# Mutating a minibinder against a DUF4248 protein

The target is a DUF4248 domain-containing protein from Bacteroides graminisolvens.

Target sequence: MTNKTQVTEHLSGCLPIKKIAAMFFPYYCTSRPQIKALHQKINENTNLAQRLSDAGFQATSTWLTPQQIALIFEEWGDPNSYNLKNHTNR

Starting binder: SARAARRELRELFGGSGDMTDSLIDVLTEYERRSKSPSDRRMARFYREKVEAALAAGVKVGPDDLNLLELSQLIEIKRRLEAAQ

Modelled complex:
């Protein structure tokens, strides 16, 4: 119980890479192709790839830090902007 | 860069600032022609988002798209043109 609470508070804002990949590539349906697509699109963007690497991201990373998540959202925008109603608010 | 991607998408669609109907047409055709179930789902995902904007009275142009959307749509349009 205590380790769960301590870990959650210490890791506040960190998310598994599969969660971020699912947010951007929901149409691939399972984690493996979603993570593959995430890496592919990062690698296609040399500037983003370099900024993520400078922030500690590696090809073997299974978690993303808040800084890494922010870099992705800054570059690609809020993934929820693809919801049916978000175009009216942009 | 996002600015360059928006320019490329705009040129691919004839320079129009309102691409709503053209996007729906392109995405419908890509879904119909794709052999990959994942690519068909991707096309449907984007088409449904554009259709929702149209139903809400919102027109969609390059400035309404983020860099990931731009990248995917440019790729789709170029693939369809290469198949023509």
């Amino acid at each position: 119980m205590t380790n769960k609470t301590q870990v959650t508070e210490h890791l506040s804002g960190c998310l598994p890479i599969k969660k971020i990949a699912a947010m951007f590539f929901p149409y691939y349906c399972t984690s493996r192709p979603q993570i593959k697509a995430l890496h592919q699109k990062i690698n296609e963007n040399t500037n983003l790839a370099q900024r993520l690497s400078d922030a500690g991201f590696q090809a073997t990373s299974t978690w993303l830090t808040p800084q890494q998540i922010a870099l992705i959202f800054e570059e690609w925008g809020d993934p929820n902007s693809y919801n049916l109603k978000n175009h009216t608010n942009r | 860069s996002a600015r360059a991607a928006r320019r490329e998408l705009r040129e691919l669609f004839g320079g129009s600032g309102d691409m709503t109907d053209s996007l729906i047409d392109v995405l419908t055709e890509y879904e119909r022609r794709s052999k990959s179930p994942s690519d068909r789902r991707m096309a449907r995902f984007y088409r449904e988002k554009v259709e929702a904007a149209l139903a809400a009275g919102v027109k969609v142009g390059p400035d309404d798209l983020n860099l990931l959307e731009l990248s995917q749509l440019i790729e789709i349009k170029r693939r369809l043109e290469a198949a023509q």

Every structure and binding outcome here is a computed prediction, with no experiment behind it.

## Round 1: A52R+D64N

Binder residues A52, in helix 3, and D64, in a loop, have no steady contact with the target. A52R+D64N leaves a much stronger predicted binder and becomes the template, the design that new mutations build on.

The pose shifts. R52 packs against target Y82 and hydrogen-bonds to its backbone, N64 hydrogen-bonds to the backbone of target K85, and binder K49 and L65 reach target L84. Gripping this C-terminal stretch probably explains the gain, though neither mutation can claim it alone.

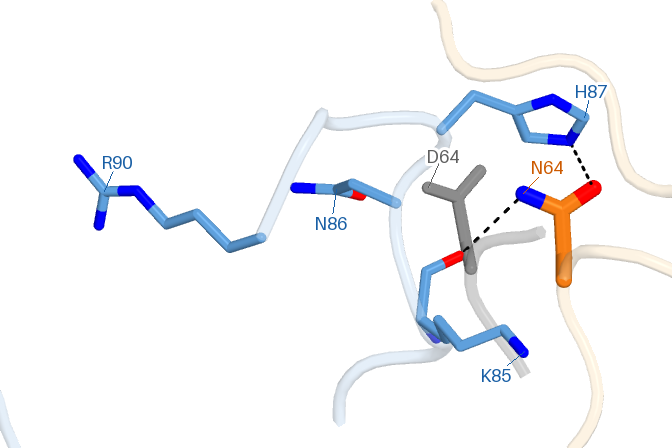
D64N with target K85, N86, H87 and R90; in close-ups the old side chain is gray, the new one orange and target residues blue. In every panel, a dashed line is a polar contact in that particular model; the text goes by what most predictions agree on, which may be fewer bonds.

## Round 2: Y46L+Q72I

Binder Y46, in helix 3, rests on target Y27, while Q72, in helix 4, hydrogen-bonds to target Y27 and K41. The Y46L+Q72I variant shows reduced predicted binding, so the template stays.

L46 has no steady contact, and I72, whose side chain cannot hydrogen-bond, only grazes its old partners. Binder R41 also stops packing on Y27, so a looser hold on that ring is a likely cause.

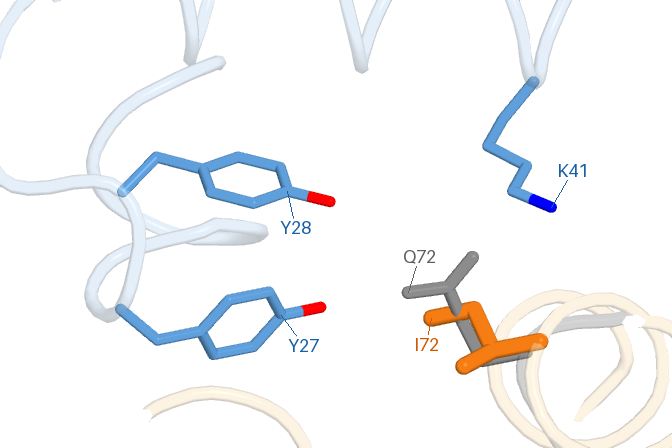
Q72I with target Y27, Y28 and K41.

## Round 3: V50L+L67V

Binder V50, in helix 3, brushes target L84, and L67, in helix 4, lies against target E75. There is reason to expect that V50L+L67V makes binding stronger, and both mutations enter the template.

The pose moves again. V67 packs on target W76 and forms a backbone-to-backbone hydrogen bond with it, while L50 only skims target Y82. Binder A53 and V58 settle onto Y82, and K49 bonds to target S81. The smaller valine may let the backbones approach, though its effect is not isolated.

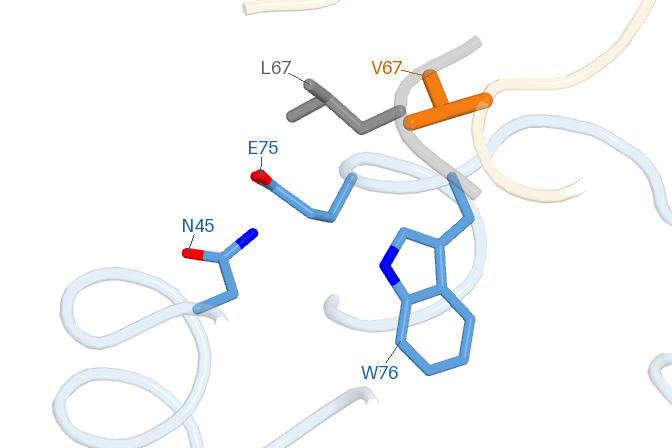
L67V with target N45, E75 and W76.

## Round 4: R41L+L68I

Binder R41, in helix 3, touches target Y27 and C29, and L68, in helix 4, nestles among target F24, F25, K41 and W76. Checked in silico, R41L+L68I looks like a wash and is not kept.

I68 retains leucine's partners, suggesting that this largely aromatic pocket accepts either isomer. L41 hardly reaches Y27, so the arginine's packing seems dispensable.

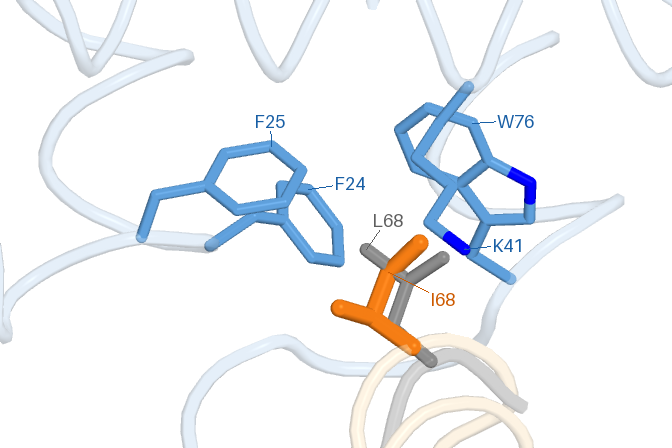
L68I with target F24, F25, K41 and W76.

## Round 5: V67P+E69Q

In binder helix 4, V67 holds the backbone bond to target W76, and E69 hydrogen-bonds to target S81. Modelled engagement of the target by V67P+E69Q wanes sharply, and the template stands.

Both bonds vanish, the pose shifts, and binder V58 and V60 leave target Y82. Proline has no backbone NH to donate, and glutamine lacks glutamate's charge, which strengthens a bond to a hydroxyl. Either could contribute.

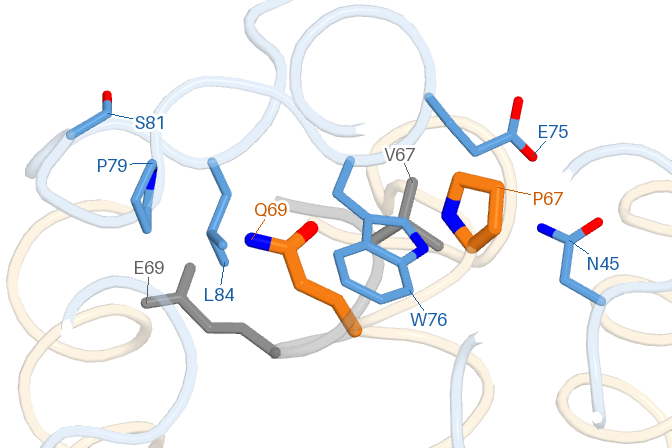
V67P+E69Q with target N45, E75, W76, P79, S81 and L84.

## Round 6: R52F+V60A

Binder R52 by now only brushes target L84, while loop residue V60 packs on target Y82. Binding-wise, R52F+V60A is predicted to be severely impaired, and it is dropped.

No reliable pose emerges, so there are no new contacts to inspect. Alanine may leave a gap beside Y82, and phenylalanine may suit a peripheral position less well than flexible, charged arginine.

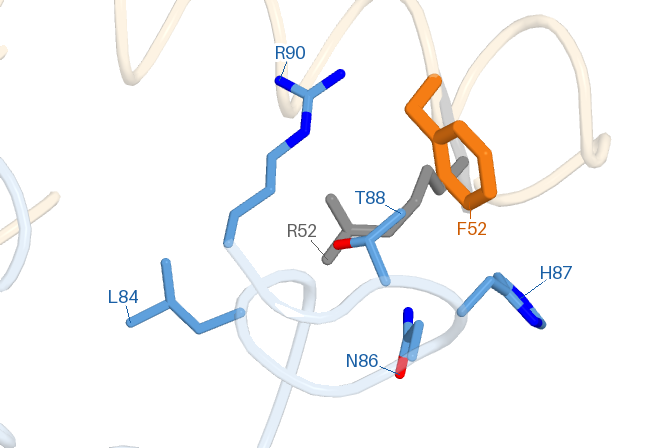
R52F with target L84, N86, H87, T88 and R90.

## Round 7: L65I+E69R

Binder loop residue L65 leans on target Y82, and E69 bonds to target S81. L65I+E69R leaves a far weaker predicted binder, so the template is unchanged.

The binder cannot be placed with confidence. Arginine reverses the charge at 69 and cannot accept a hydrogen bond from serine as glutamate can. Isoleucine, which branches closer to the backbone, might also disturb the loop.

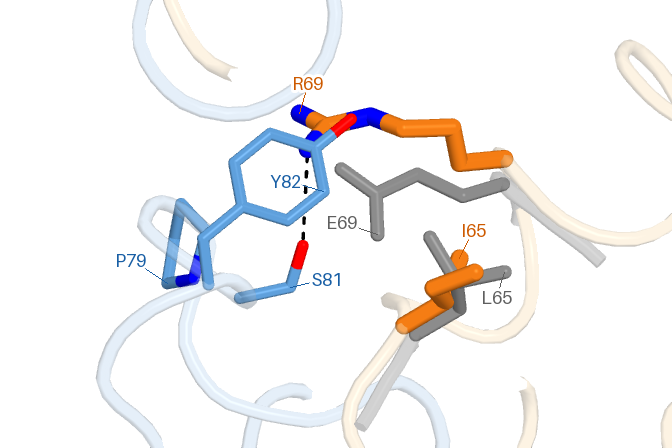
L65I+E69R with target P79, S81 and Y82.

## Round 8: Y46Q+L68N

Binder Y46 touches target Y27, and L68 fills the pocket lined by target F24, F25, K41 and W76. The Y46Q+L68N variant shows greatly reduced predicted binding and is set aside.

Its docking is uncertain. Both changes swap a good packing group for a polar amide. Asparagine would probably be costly in the pocket, giving up water with little to bond to among the rings.

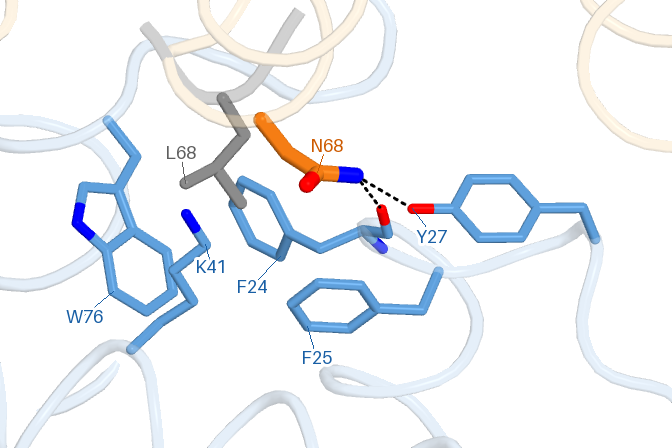
L68N with target F24, F25, Y27, K41 and W76.

## Round 9: M42F+L68F

Binder M42, in helix 3, lies against target Y27, and L68 sits in the aromatic pocket. There is reason to expect that M42F+L68F makes binding much weaker, so neither mutation is kept.

Both phenylalanines retain the old partners, while elsewhere binder A53 loses target Y82 and K49 loses its bond to target S81. These contacts do little to explain so large a drop. A rigid ring may simply be too bulky for the pocket.

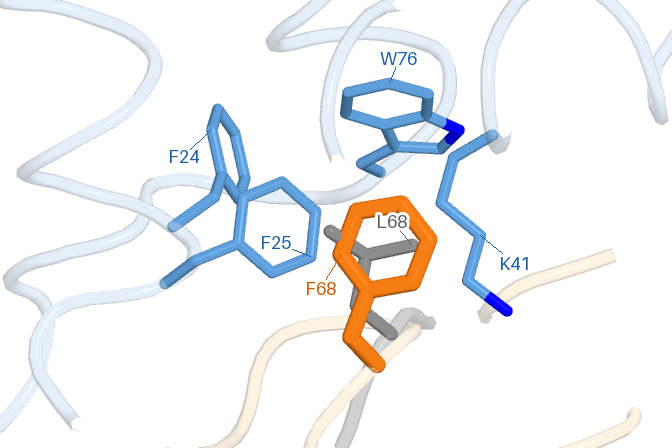
L68F with target F24, F25, K41 and W76.

## Round 10: R41A+N66R

Binder R41 touches target Y27 and C29. Loop residue N66 packs on target G77 and hydrogen-bonds to the backbone of target D78. In silico, R41A+N66R looks like a major downgrade, and the template stays.

No trustworthy complex is predicted. Since round 4 tolerated losing R41, suspicion falls on the long arginine replacing a compact asparagine against the target's backbone, although alanine at 41 could also matter.

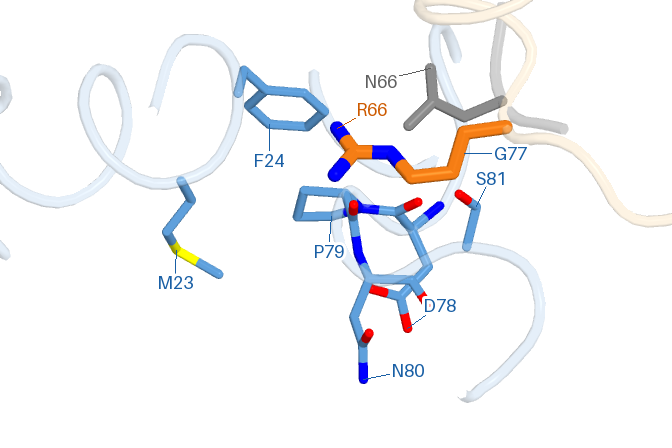
N66R, overlaid on the template's pose, with target M23, F24, G77, D78, P79, N80 and S81.

## Round 11: Y30H+M42Y

Binder Y30, in helix 2, has no steady target contact, and M42 rests on target Y27. Predicted engagement by Y30H+M42Y intensifies, making this the new template.

Y42 still packs on Y27, and H30 stays out of the interface. Binder V58 gains target L84, while R41 loses target C29 and K49 its bond to target S81. Tyrosine may offer Y27 a broader surface, but an indirect effect of H30 is also possible. A ring can evidently fit at 42, which points toward F68 as the trouble in round 9.

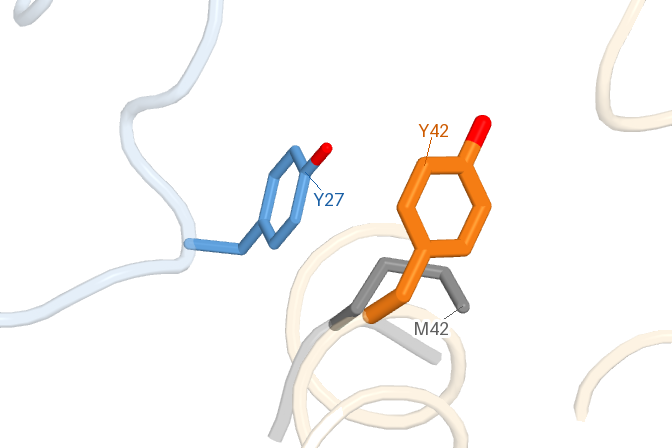
M42Y with target Y27.

## Round 12: N66L+V67Y

Binder N66 and V67 hydrogen-bond to the backbone of target D78 and W76, respectively. Binding-wise, N66L+V67Y is modelled as badly impaired and goes no further.

The prediction finds no convincing pose. Leucine's side chain cannot hydrogen-bond, and a bulky tyrosine may push the backbones apart, in keeping with the earlier gain when position 67 shrank.

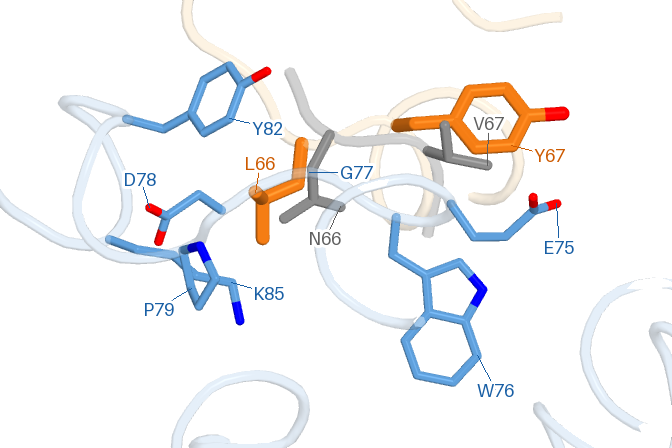
N66L+V67Y with target E75, W76, G77, D78, P79, Y82 and K85.

## Round 13: F45I+L50Q

In binder helix 3, F45 covers target P26 and Y27, and L50 skims target Y82. F45I+L50Q leaves a much weaker predicted binder, and the template holds.

I45 keeps the same partners and Q50 gains a hydrogen bond to Y82. However, binder L65 loses Y82, V58 loses target L84, and E69 loses its bond to target S81. The new bond apparently cannot make up for this, and isoleucine may cover P26 and Y27 less well than a flat ring.

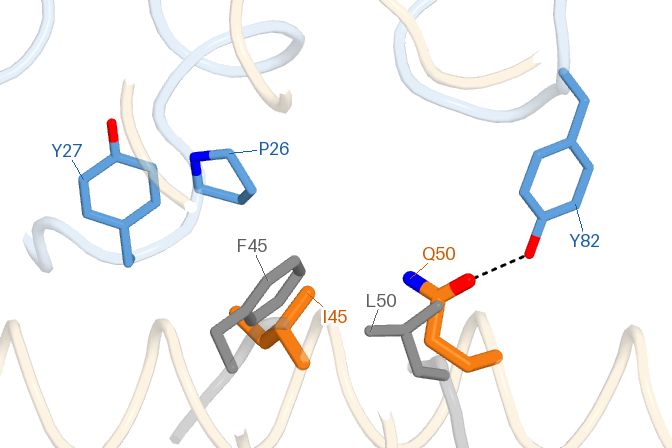
F45I+L50Q with target P26, Y27 and Y82.

## Round 14: V67S+E69P

Binder V67 packs on and bonds to target W76, and E69 bonds to target S81. The V67S+E69P variant shows steeply reduced predicted binding and is discarded.

Its placement is unreliable. Serine could keep a backbone bond but offers W76 little nonpolar surface. Proline removes the carboxylate that suits S81 and may distort the start of helix 4.

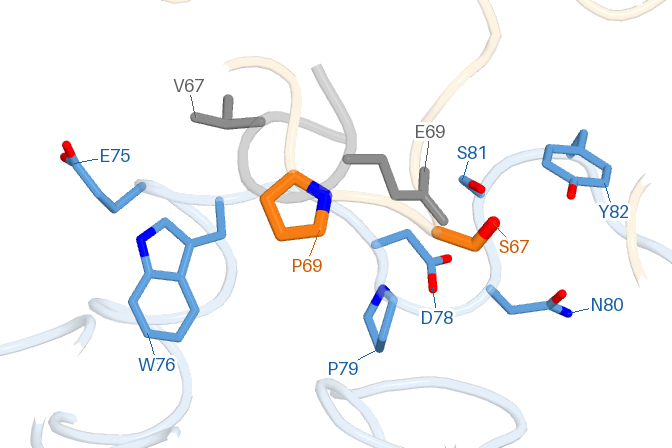
V67S+E69P, overlaid on the template's pose, with target E75, W76, D78, P79, N80, S81 and Y82.

## Round 15: A53E+L68K

Binder A53, in helix 3, sits against target Y82 and L84, and L68 occupies the aromatic pocket. There is reason to expect that A53E+L68K makes binding far weaker, so the template stays.

No dependable pose results. Both mutations put charge into nonpolar packing, and lysine would also sit near the like charge of target K41. Either could be enough.

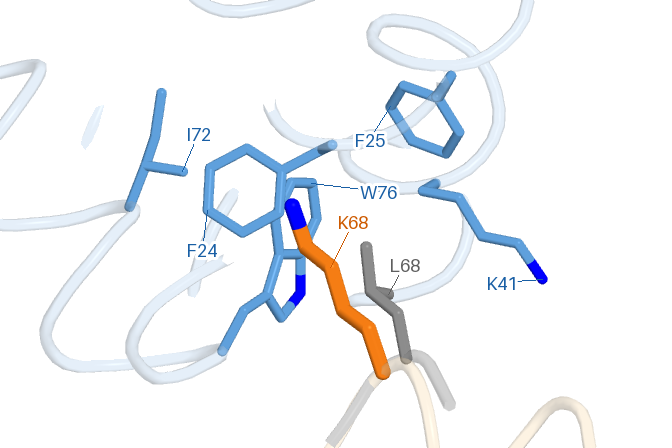
L68K, overlaid on the template's pose, with target F24, F25, K41, I72 and W76.

## Round 16: A53G+N64L

Binder A53 touches target Y82 and L84, and N64 now packs on Y82 too. Checked in silico, A53G+N64L looks like a steep downgrade and is not adopted.

The complex is too uncertain to read. Glycine removes a packing methyl group and tends to loosen helices, while leucine may not support the loop shape that asparagine allows.

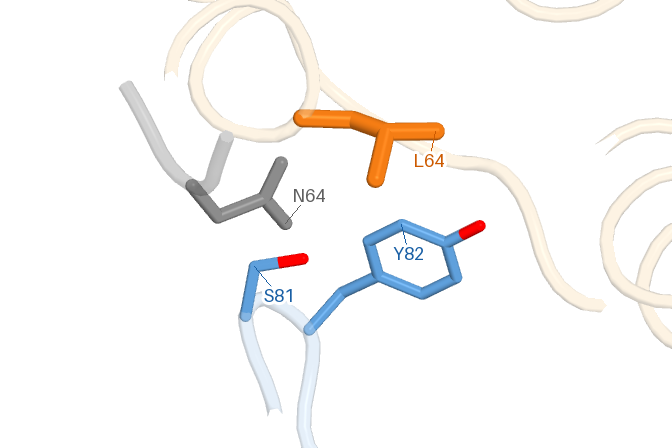
N64L, overlaid on the template's pose, with target S81 and Y82.

## Round 17: V58N+N64V

In the binder's loop, V58 packs on target Y82 and L84, and N64 on Y82. Computed engagement by V58N+N64V wanes greatly, leaving the template in place.

V64 keeps Y82 and adds a hydrogen bond from its backbone to target S81. But N58 has no steady contact, and binder A53 loses Y82. Thinner nonpolar packing around that tyrosine is the likely cost.

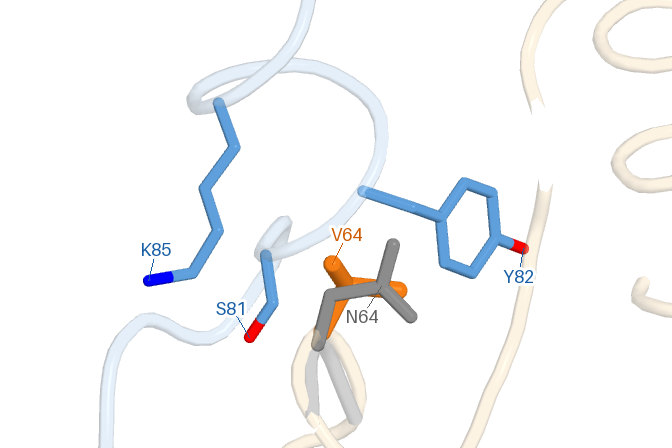
N64V with target S81, Y82 and K85.

## Round 18: F45K+N64S

Binder F45 lies over target P26 and Y27, and N64 touches target Y82. Binding-wise, F45K+N64S is predicted to be heavily impaired, and it is not kept.

No credible pose appears. Flexible, charged lysine is probably a poor substitute for a ring here, and serine offers Y82 less surface.

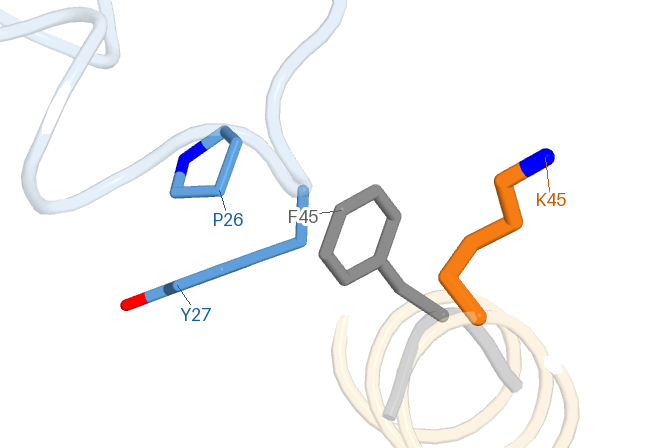
F45K, overlaid on the template's pose, with target P26 and Y27.

## What this target wants

The best design comes from round 11 and carries Y30H+M42Y+V50L+A52R+D64N+L67V. It has a confidently modelled interface and is predicted to bind far better than the start.

Final binder: SARAARRELRELFGGSGDMTDSLIDVLTEHERRSKSPSDRRYARFYREKLERALAAGVKVGPDNLNVLELSQLIEIKRRLEAAQ

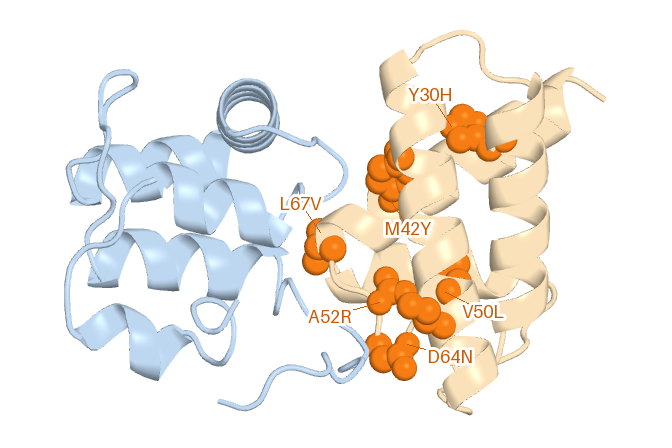
The final complex, with the target pale blue, the binder pale orange and side chains that differ from the start as orange spheres.

Mutations came in pairs, so preferences at single positions are inferences. At binder position 68, the predictions favor leucine or isoleucine for the pocket of target F24, F25, K41 and W76. Variants with a polar, charged or aromatic residue there all fare much worse.

Around target P26 and Y27, they favor aromatic rings: binder Y42, F45 and Y46. Around target Y82 and L84, they favor close nonpolar packing from binder A53, V58, V60 and L65, supported by K49 and N64. Asparagine is the safest choice at 64, and adding polarity at 53 or 58 or trimming 53 or 60 is best avoided.

Along the target stretch from W76 to S81, the predictions favor hydrogen bonding with a close fit: compact, polar N66 against the D78 backbone, small, nonpolar V67 against W76, and acidic E69 facing S81. Avoid extra bulk at binder 66 or 67, proline at 67 or 69, and a reversed charge at 69.